The site on this target, a FeoA-like domain from a Bacillales ferrous iron transporter protein, poses a mixed chemical problem. An exposed hydrophobic loop lies among arginines and lysines, so a binder has to cover greasy side chains while accommodating positive charge nearby. All structures and outcomes here are model predictions, with no experimental check.

Target sequence: MASTSCSLLRLQPGSTGSIHRIEGMNPILRRRLADLGVSEGVMIRLKGKGPFLGPITLECNGQLFAIRRKEASMIEVNVS

Starting antibody Fv: VH: EVQLVQSGAEVKKPGASVKVSCKASGYTSSLSLVYWVRQAPGQGLEWIGEILVSSSDTNFNEKFKSRATLTVDTSTSTAYLELSSLRSEDTAVYYCARTGKNLYWGQGTLVTVSS VL: DIQMTQSPSSLSASVGDRVTITCKASQNIYNYLAWFQQKPGKAPKGLIYSASKLASGVPSRFSGSGSGTDFTLTISSLQPEDFATYYCQQDYKGEWTFGQGTKVEIK

Predicted structure:
Amino acid sequence: MASTSCSLLRLQPGSTGSIHRIEGMNPILRRRLADLGVSEGVMIRLKGKGPFLGPITLECNGQLFAIRRKEASMIEVNVS
Amino acid sequence: EVQLVQSGAEVKKPGASVKVSCKASGYTSSLSLVYWVRQAPGQGLEWIGEILVSSSDTNFNEKFKSRATLTVDTSTSTAYLELSSLRSEDTAVYYCARTGKNLYWGQGTLVTVSS
Amino acid sequence: DIQMTQSPSSLSASVGDRVTITCKASQNIYNYLAWFQQKPGKAPKGLIYSASKLASGVPSRFSGSGSGTDFTLTISSLQPEDFATYYCQQDYKGEWTFGQGTKVEIK
Repeated sequence: MASTSCSLLRLQPGSTGSIHRIEGMNPILRRRLADLGVSEGVMIRLKGKGPFLGPITLECNGQLFAIRRKEASMIEVNVS
Repeated sequence: EVQLVQSGAEVKKPGASVKVSCKASGYTSSLSLVYWVRQAPGQGLEWIGEILVSSSDTNFNEKFKSRATLTVDTSTSTAYLELSSLRSEDTAVYYCARTGKNLYWGQGTLVTVSS
Repeated sequence: DIQMTQSPSSLSASVGDRVTITCKASQNIYNYLAWFQQKPGKAPKGLIYSASKLASGVPSRFSGSGSGTDFTLTISSLQPEDFATYYCQQDYKGEWTFGQGTKVEIK
């Protein structure tokens, strides 16, 4: 069977996934994401990828926010 | 629909610092990224770094990390690049770019480093 | 370090010609590839992002293709205003790398 997990960077806009793992992120950034409700096991929706490699727009727990592609690369998700 | 206007040309001596401004007019968004790129005379494009307006979080090309500072003043919709310990090889046109519906570019700022 | 290699470094073509520029990444960058146009004395202008998506306001004669490591920018019918240098750029893991550029000259 093909793997159902991938980097957040590989999700298509509109896709939803559960956070499997967050690796390599410094504690301050990890805490900021946790304050937004972003943690392992939580459902997250990719709302959009800005043109010209712009920010990744996410929705989690009804909140809309943006992260850089660097942070997105540190988040692995299980896709459905 | 976003216009970016950069500060004027600068002439600096080796060892000095320069601060280039990039003012956005019309639209401002905390979800924007601001990028900084430079181009030495006759050369290609070189990425310096980026700043996320909402958090002031930055990411740098390792080459510049020890000498570059990126900031944003949201009250004036102005982003800044400061580059310290200037050398002659820092002579270049410095561009800012800002995300929105498109990628909007400033007009460029020539920084010349010579003794 | 992800390196981007463009070819050719320069080319000459006539109005109406189909022009193809290639860009090769040193590792898989999926579709995290953009194309920029820069005219002398001007800031760069975005043409294509996500390998194949046409930016707003860019003529449909421009198209991008490819994924993984091999990418192509095509101008289907070269126009006089297309004289410029073209750059590919990747941002797969948050660090930008530009190709060295391709200068397109119109006879």

Numbering runs sequentially along each chain. Antibody residues carry a VH or VL label, and unlabelled residues belong to the target. The loop comprises Pro51, Phe52 and Leu53, and the basic residues include Arg10, Arg32, Lys49, Arg68, Arg69 and Lys70. Each mutant is made from, and compared with, the working design, meaning the best one so far.

## Mutant 1: VH D57Y

VH D57Y, in CDR-H2, is predicted to leave binding about the same. The aspartate forms a salt bridge with Arg32, whereas the tyrosine packs against Ile28 and Leu29. The backbone hydrogen bond to Arg68 survives, and VL Lys93 picks up Ser73. Hydrophobic contact may compensate for the lost ion pair. The starting sequence remains the working design.

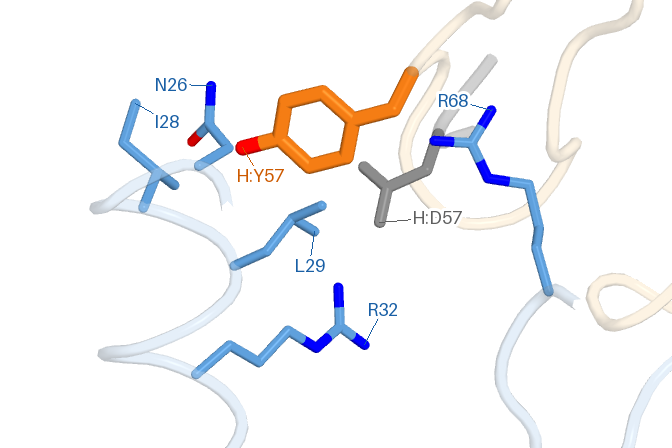
VH D57Y near Ile28, Leu29, Arg32 and Arg68, with the old side chain gray, the new one orange and target residues blue. In every panel, a dashed line is a polar contact in that particular model; only those that persist from model to model count as bonds in the text.

## Mutant 2: VH G100Y

The CDR-H3 swap VH G100Y is predicted to boost binding. Glycine only grazes Pro51, and even the tyrosine merely brushes Gly50, Pro51, Pro55 and Thr57. Elsewhere, VH Thr99 gains a hydrogen bond to the Pro51 backbone and VH Leu52 reaches Ile67, while VH Tyr35 loses its hydrogen bond to the Leu53 backbone. Replacing a flexible glycine may settle CDR-H3 against the target loop. This becomes the working design.

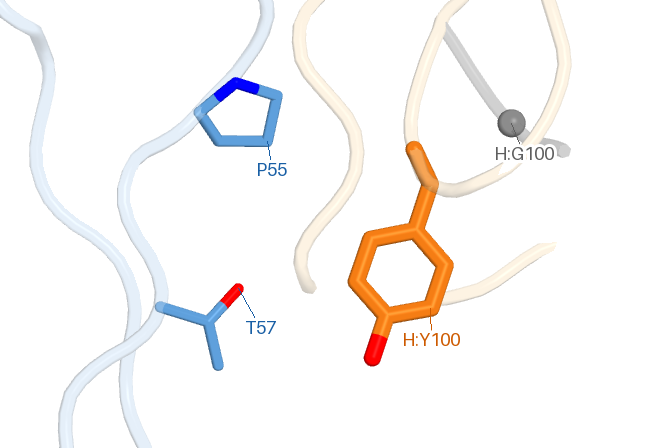
VH G100Y with target Pro55 and Thr57.

## Mutant 3: VL Y30E + D91V

With VL Y30E + D91V, the antibody is predicted to bind worse. In CDR-L1, VL Glu30 replaces packing on Arg10 with a salt bridge. In CDR-L3, VL Val91 still touches Leu53 but cannot keep the aspartate's salt bridge to Arg69. VL Tyr32 also lets go of Lys49 and Arg69, and VL Gln89 of Leu53. Removing an acid beside the loop may be the cost, but neither swap is tested alone. Both are dropped.

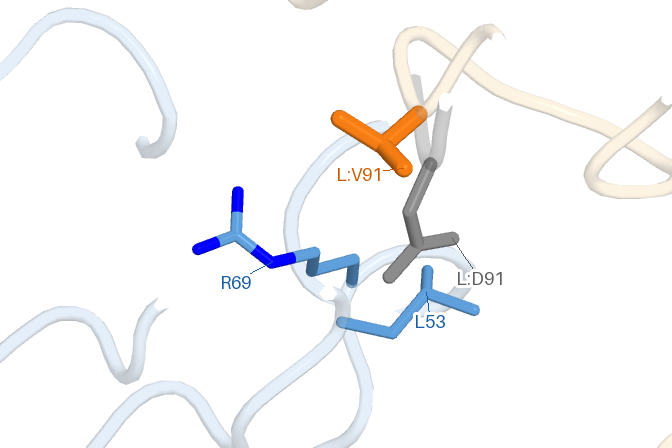
VL D91V with target Leu53 and Arg69.

## Mutant 4: VH N59K

Binding is predicted to diminish with VH N59K in CDR-H2. The asparagine rests against Lys70; the lysine packs on Arg68 and Lys70, bringing like charges close. VH Glu50 gains a salt bridge to Arg68, but VH Thr58 loses its backbone hydrogen bond there, and contacts with Leu29 and Arg69 disappear. Repulsion from this basic patch is a likely cause, and the asparagine stays.

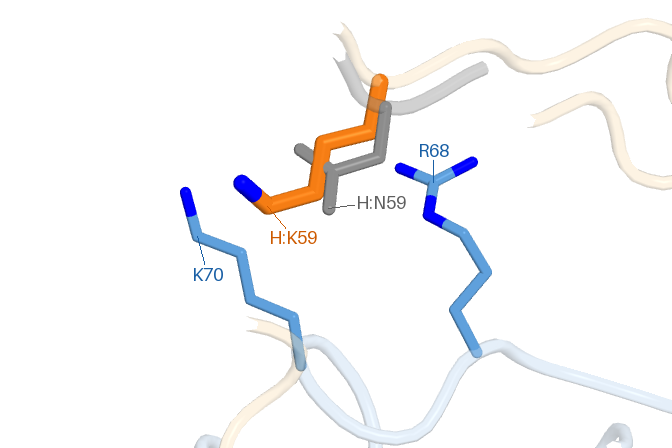
VH N59K with target Arg68 and Lys70.

## Mutant 5: VL Y92N

VL Y92N makes little difference to predicted binding. The CDR-L3 tyrosine packs on helical Leu9, while the shorter asparagine finds no stable partner. VL Tyr32 loses Arg69 and VH Leu33 gains Gly54. The ring's contact with Leu9 appears dispensable, though the swap offers no reason to keep it.

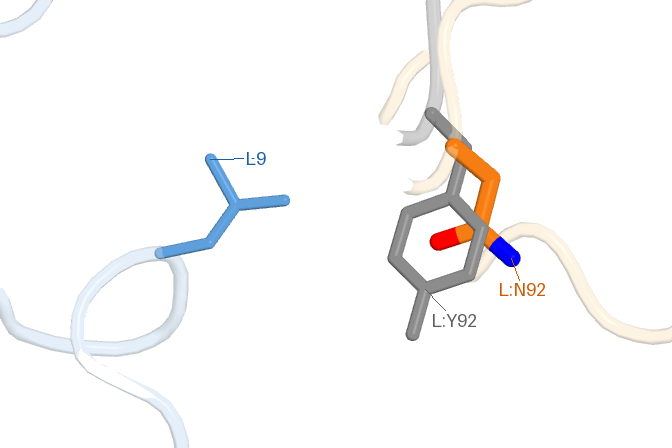
VL Y92N with target Leu9.

## Mutant 6: VH L31W

The CDR-H1 mutant VH L31W is predicted to bind about as well as the working design. Leucine lies on the strand residues Leu64, Phe65 and Ala66, and tryptophan covers these plus Thr57. The surface accepts a larger hydrophobe, but leucine seems to do the job already and is retained.

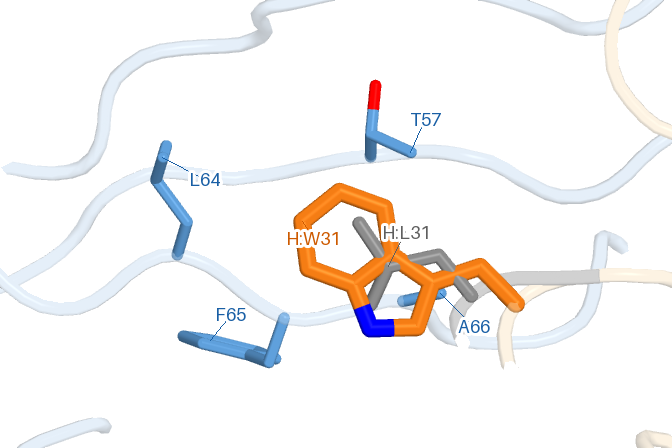
VH L31W with target Thr57, Leu64, Phe65 and Ala66.

## Mutant 7: VL K93R

Predicted binding holds steady with VL K93R in CDR-L3. Lysine packs on Ser73, which arginine only skims. The charge is conserved and the contact probably matters little. The working design is unchanged.

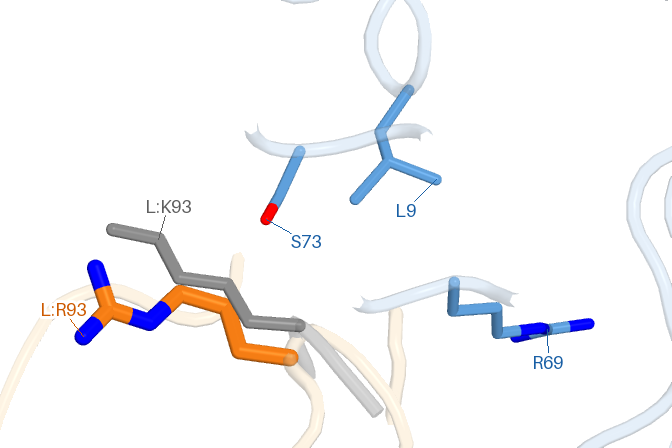
VL K93R with target Leu9, Arg69 and Ser73.

## Mutant 8: VH S55D + VL L33I

Together, VH S55D + VL L33I are predicted to have no appreciable effect on binding. The CDR-H2 serine lightly touches Arg32, yet the aspartate makes no lasting contact: an acid near an arginine does not guarantee a salt bridge. VL position 33, in CDR-L1, has no steady target contact with either side chain. Neither swap is kept.

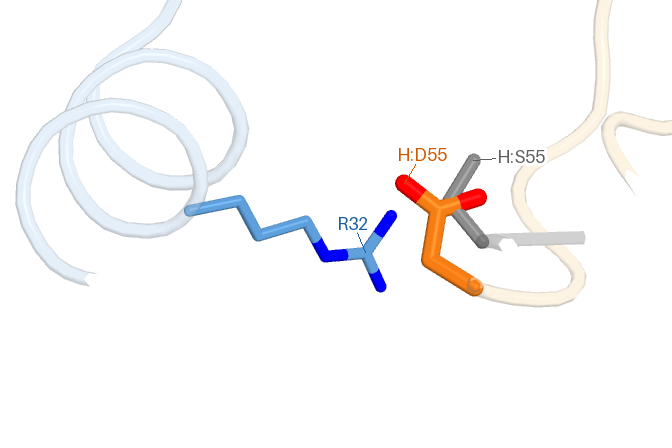
VH S55D with target Arg32.

## Mutant 9: VH T58Q

For VH T58Q, predicted binding is essentially unchanged. Both residues hydrogen-bond to Arg68 through the CDR-H2 backbone, which probably explains the indifference to the side chain. Threonine stays.

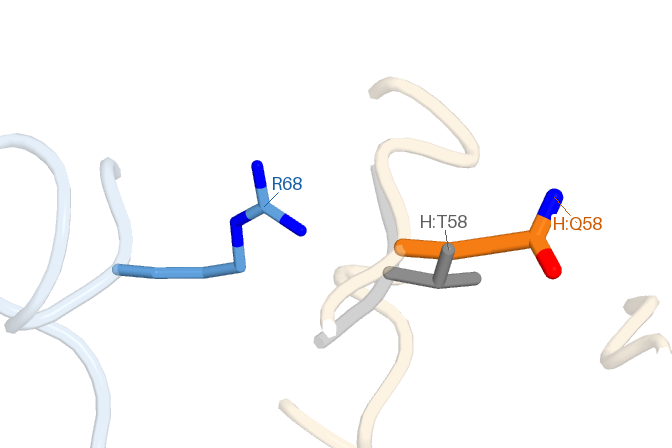
VH T58Q with target Arg68.

## Mutant 10: VL A55G

VL A55G, in CDR-L2, is predicted to bind much as before. Deleting the methyl group reduces packing on Phe52 to a glancing touch, while VL Asp91 gains packing on Arg69. Several other residues surround Phe52 and may cushion the loss. The swap is set aside.

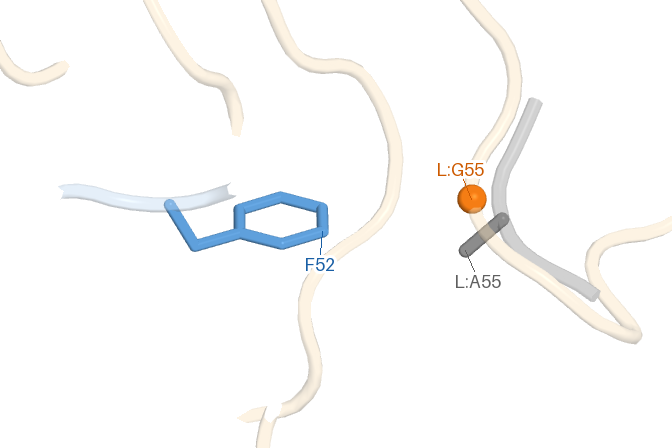
VL A55G with target Phe52.

## Mutant 11: VH S55T + VL W96A

The pair VH S55T + VL W96A is predicted to boost binding. Threonine packs on Arg32, where serine hardly reaches. In CDR-L3, alanine keeps the tryptophan's contact with Leu53, and framework VH Trp47 now meets Leu53 too. Removing the bulky indole may let the target loop sit more comfortably between the domains, though this mutant alone cannot apportion credit. Both swaps enter the working design.

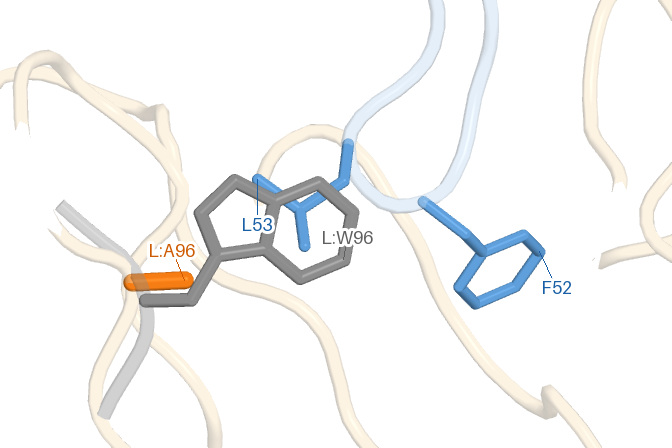
VL W96A with target Phe52 and Leu53.

## Mutant 12: VH Y35L

VH Y35L neither boosts nor diminishes predicted binding. At this CDR-H1 position, leucine packs on Leu53 as tyrosine does. VH Trp47 loses Leu53, while VH Leu33 gains Gly54 and Arg68. An aliphatic wall apparently serves as well as an aromatic one, and tyrosine remains.

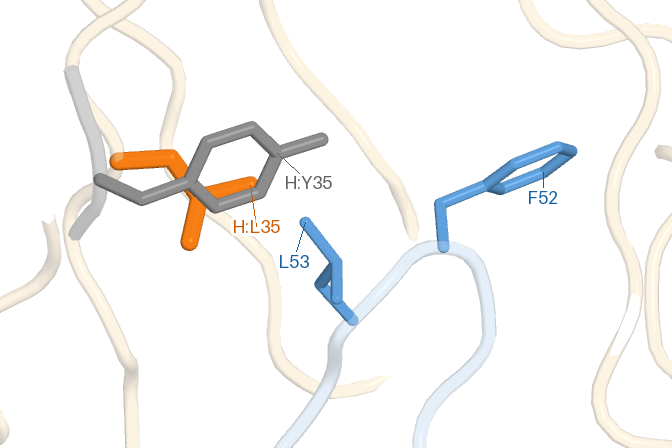
VH Y35L with target Phe52 and Leu53.

## Mutant 13: VL Y32F

The mutant VL Y32F is predicted to bind comparably. The CDR-L1 tyrosine hydrogen-bonds to Lys49 and the Leu9 backbone and packs on Leu9 and Arg69. Phenylalanine keeps only the Leu9 packing. The hydroxyl's bonds may add little because water can satisfy the same partners. The swap is not adopted.

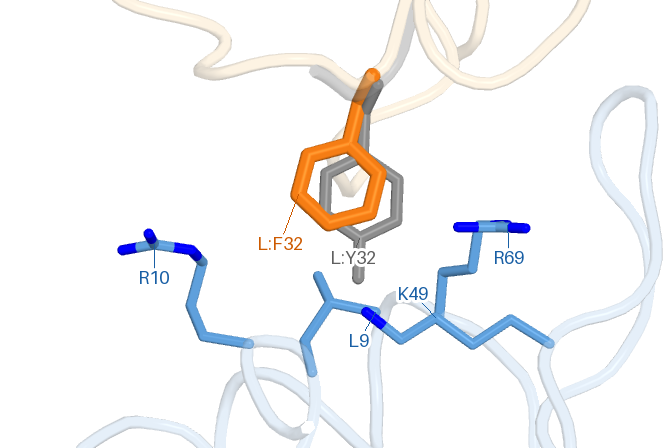
VL Y32F with target Leu9, Arg10, Lys49 and Arg69.

## Mutant 14: VH T55S

Reverting with VH T55S leaves predicted binding about level. Contact with Arg32 fades from packing to a light touch. Since VL Ala96 is still present, this points to VL W96A as the main source of the gain in mutant 11. The working design keeps its threonine.

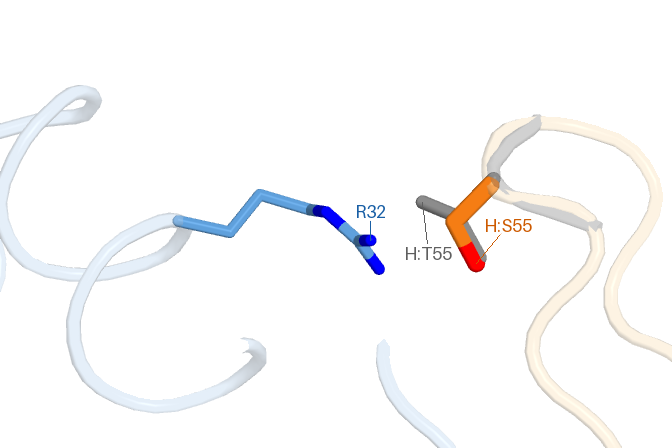
VH T55S with target Arg32.

## Mutant 15: VL A96I

VL A96I is predicted to diminish binding. Isoleucine packs on Leu53 as alanine does, but VH Trp47 loses that residue, while VL Asp91 gains packing on Arg69. Alanine now compares favorably with both tryptophan and isoleucine, suggesting that space is limited here. The VH Trp47 contact is unlikely to be the whole explanation, since mutant 12 loses it without penalty. Alanine stays.

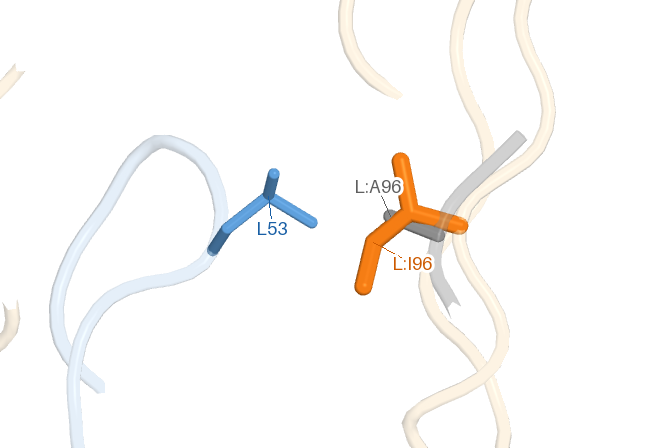
VL A96I with target Leu53.

## Mutant 16: VH L31G + VL Y32I

The combination VH L31G + VL Y32I is predicted to bind worse. Glycine gives up the packing on Leu64, Phe65 and Ala66, only brushing Pro55 and Ala66. Isoleucine holds Leu9 but loses the tyrosine's hydrogen bonds and Arg69 contact. At Leu53, VH Trp47 packing and the hydrogen bond from VL Asp91 also vanish. Phenylalanine tolerates the same direct losses at VL position 32, which makes the uncovered strand a suspect, but the swaps are not separated. Both are discarded.

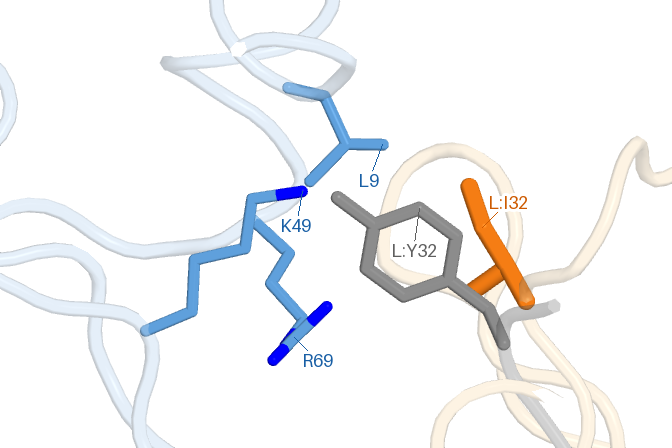
VL Y32I with target Leu9, Lys49 and Arg69.

## Mutant 17: VL Y32E + K93P

VL Y32E + K93P is predicted to leave binding roughly where it is. Glutamate exchanges the tyrosine's contacts for salt bridges with Arg10 and Arg69. Proline packs on Leu9 and Arg69 as well as Ser73, which the lysine already touches. VL Tyr92 loses Leu9 and VH Trp47 loses Leu53. Gains and losses seem to cancel, so the working design stands.

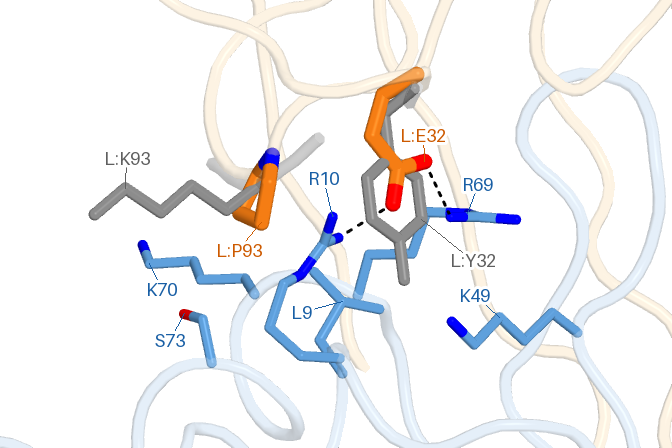
VL Y32E + K93P with target Leu9, Arg10, Lys49, Arg69, Lys70 and Ser73.

## What the target wants

The best design is mutant 11, carrying VH S55T + G100Y and VL W96A. It is predicted to bind far better than the start, with a confidently modelled interface.

Final sequence: VH: EVQLVQSGAEVKKPGASVKVSCKASGYTSSLSLVYWVRQAPGQGLEWIGEILVSTSDTNFNEKFKSRATLTVDTSTSTAYLELSSLRSEDTAVYYCARTYKNLYWGQGTLVTVSS VL: DIQMTQSPSSLSASVGDRVTITCKASQNIYNYLAWFQQKPGKAPKGLIYSASKLASGVPSRFSGSGSGTDFTLTISSLQPEDFATYYCQQDYKGEATFGQGTKVEIK

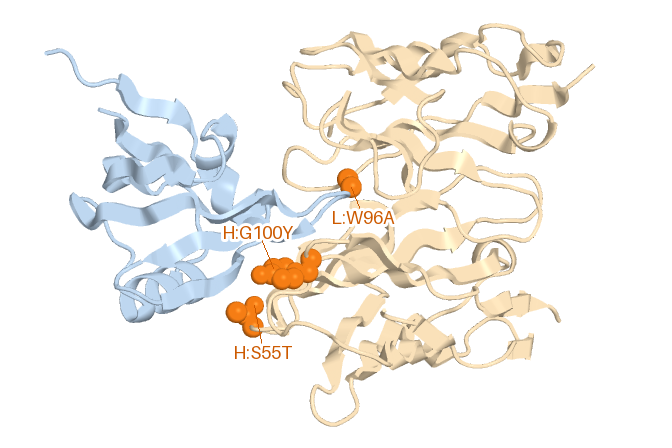
The final complex, with the target pale blue, the binder pale orange and side chains that differ from the start shown as orange spheres.

The predictions favor a largely hydrophobic cradle with room for the target loop. Phe52 rests on VH Leu103 and VL Ala34, Phe36, Tyr49 and Ala55. Leu53 meets VH Tyr35 and Trp47 and VL Gln89, Asp91 and Ala96. A small side chain is preferred at VL position 96, and tyrosine over glycine at VH position 100, beside the hydrogen bond from VH Thr99 to the Pro51 backbone.

Around this core, the models accept leucine or tryptophan at VH position 31 over the Leu64 to Ala66 strand. They favor neutral asparagine over lysine at VH position 59, facing Lys70, and support keeping VL Asp91 beside Leu53 and Arg69. VH positions 55, 57 and 58 and VL positions 32, 92 and 93 tolerate alternatives, and extra salt bridges do not reliably help.

The changes to avoid, on these predictions, are bulk at VL position 96 and positive charge next to Lys70. Stripping the side chain from VH position 31 or the acid from VL position 91 also looks risky, although that evidence comes only from paired swaps.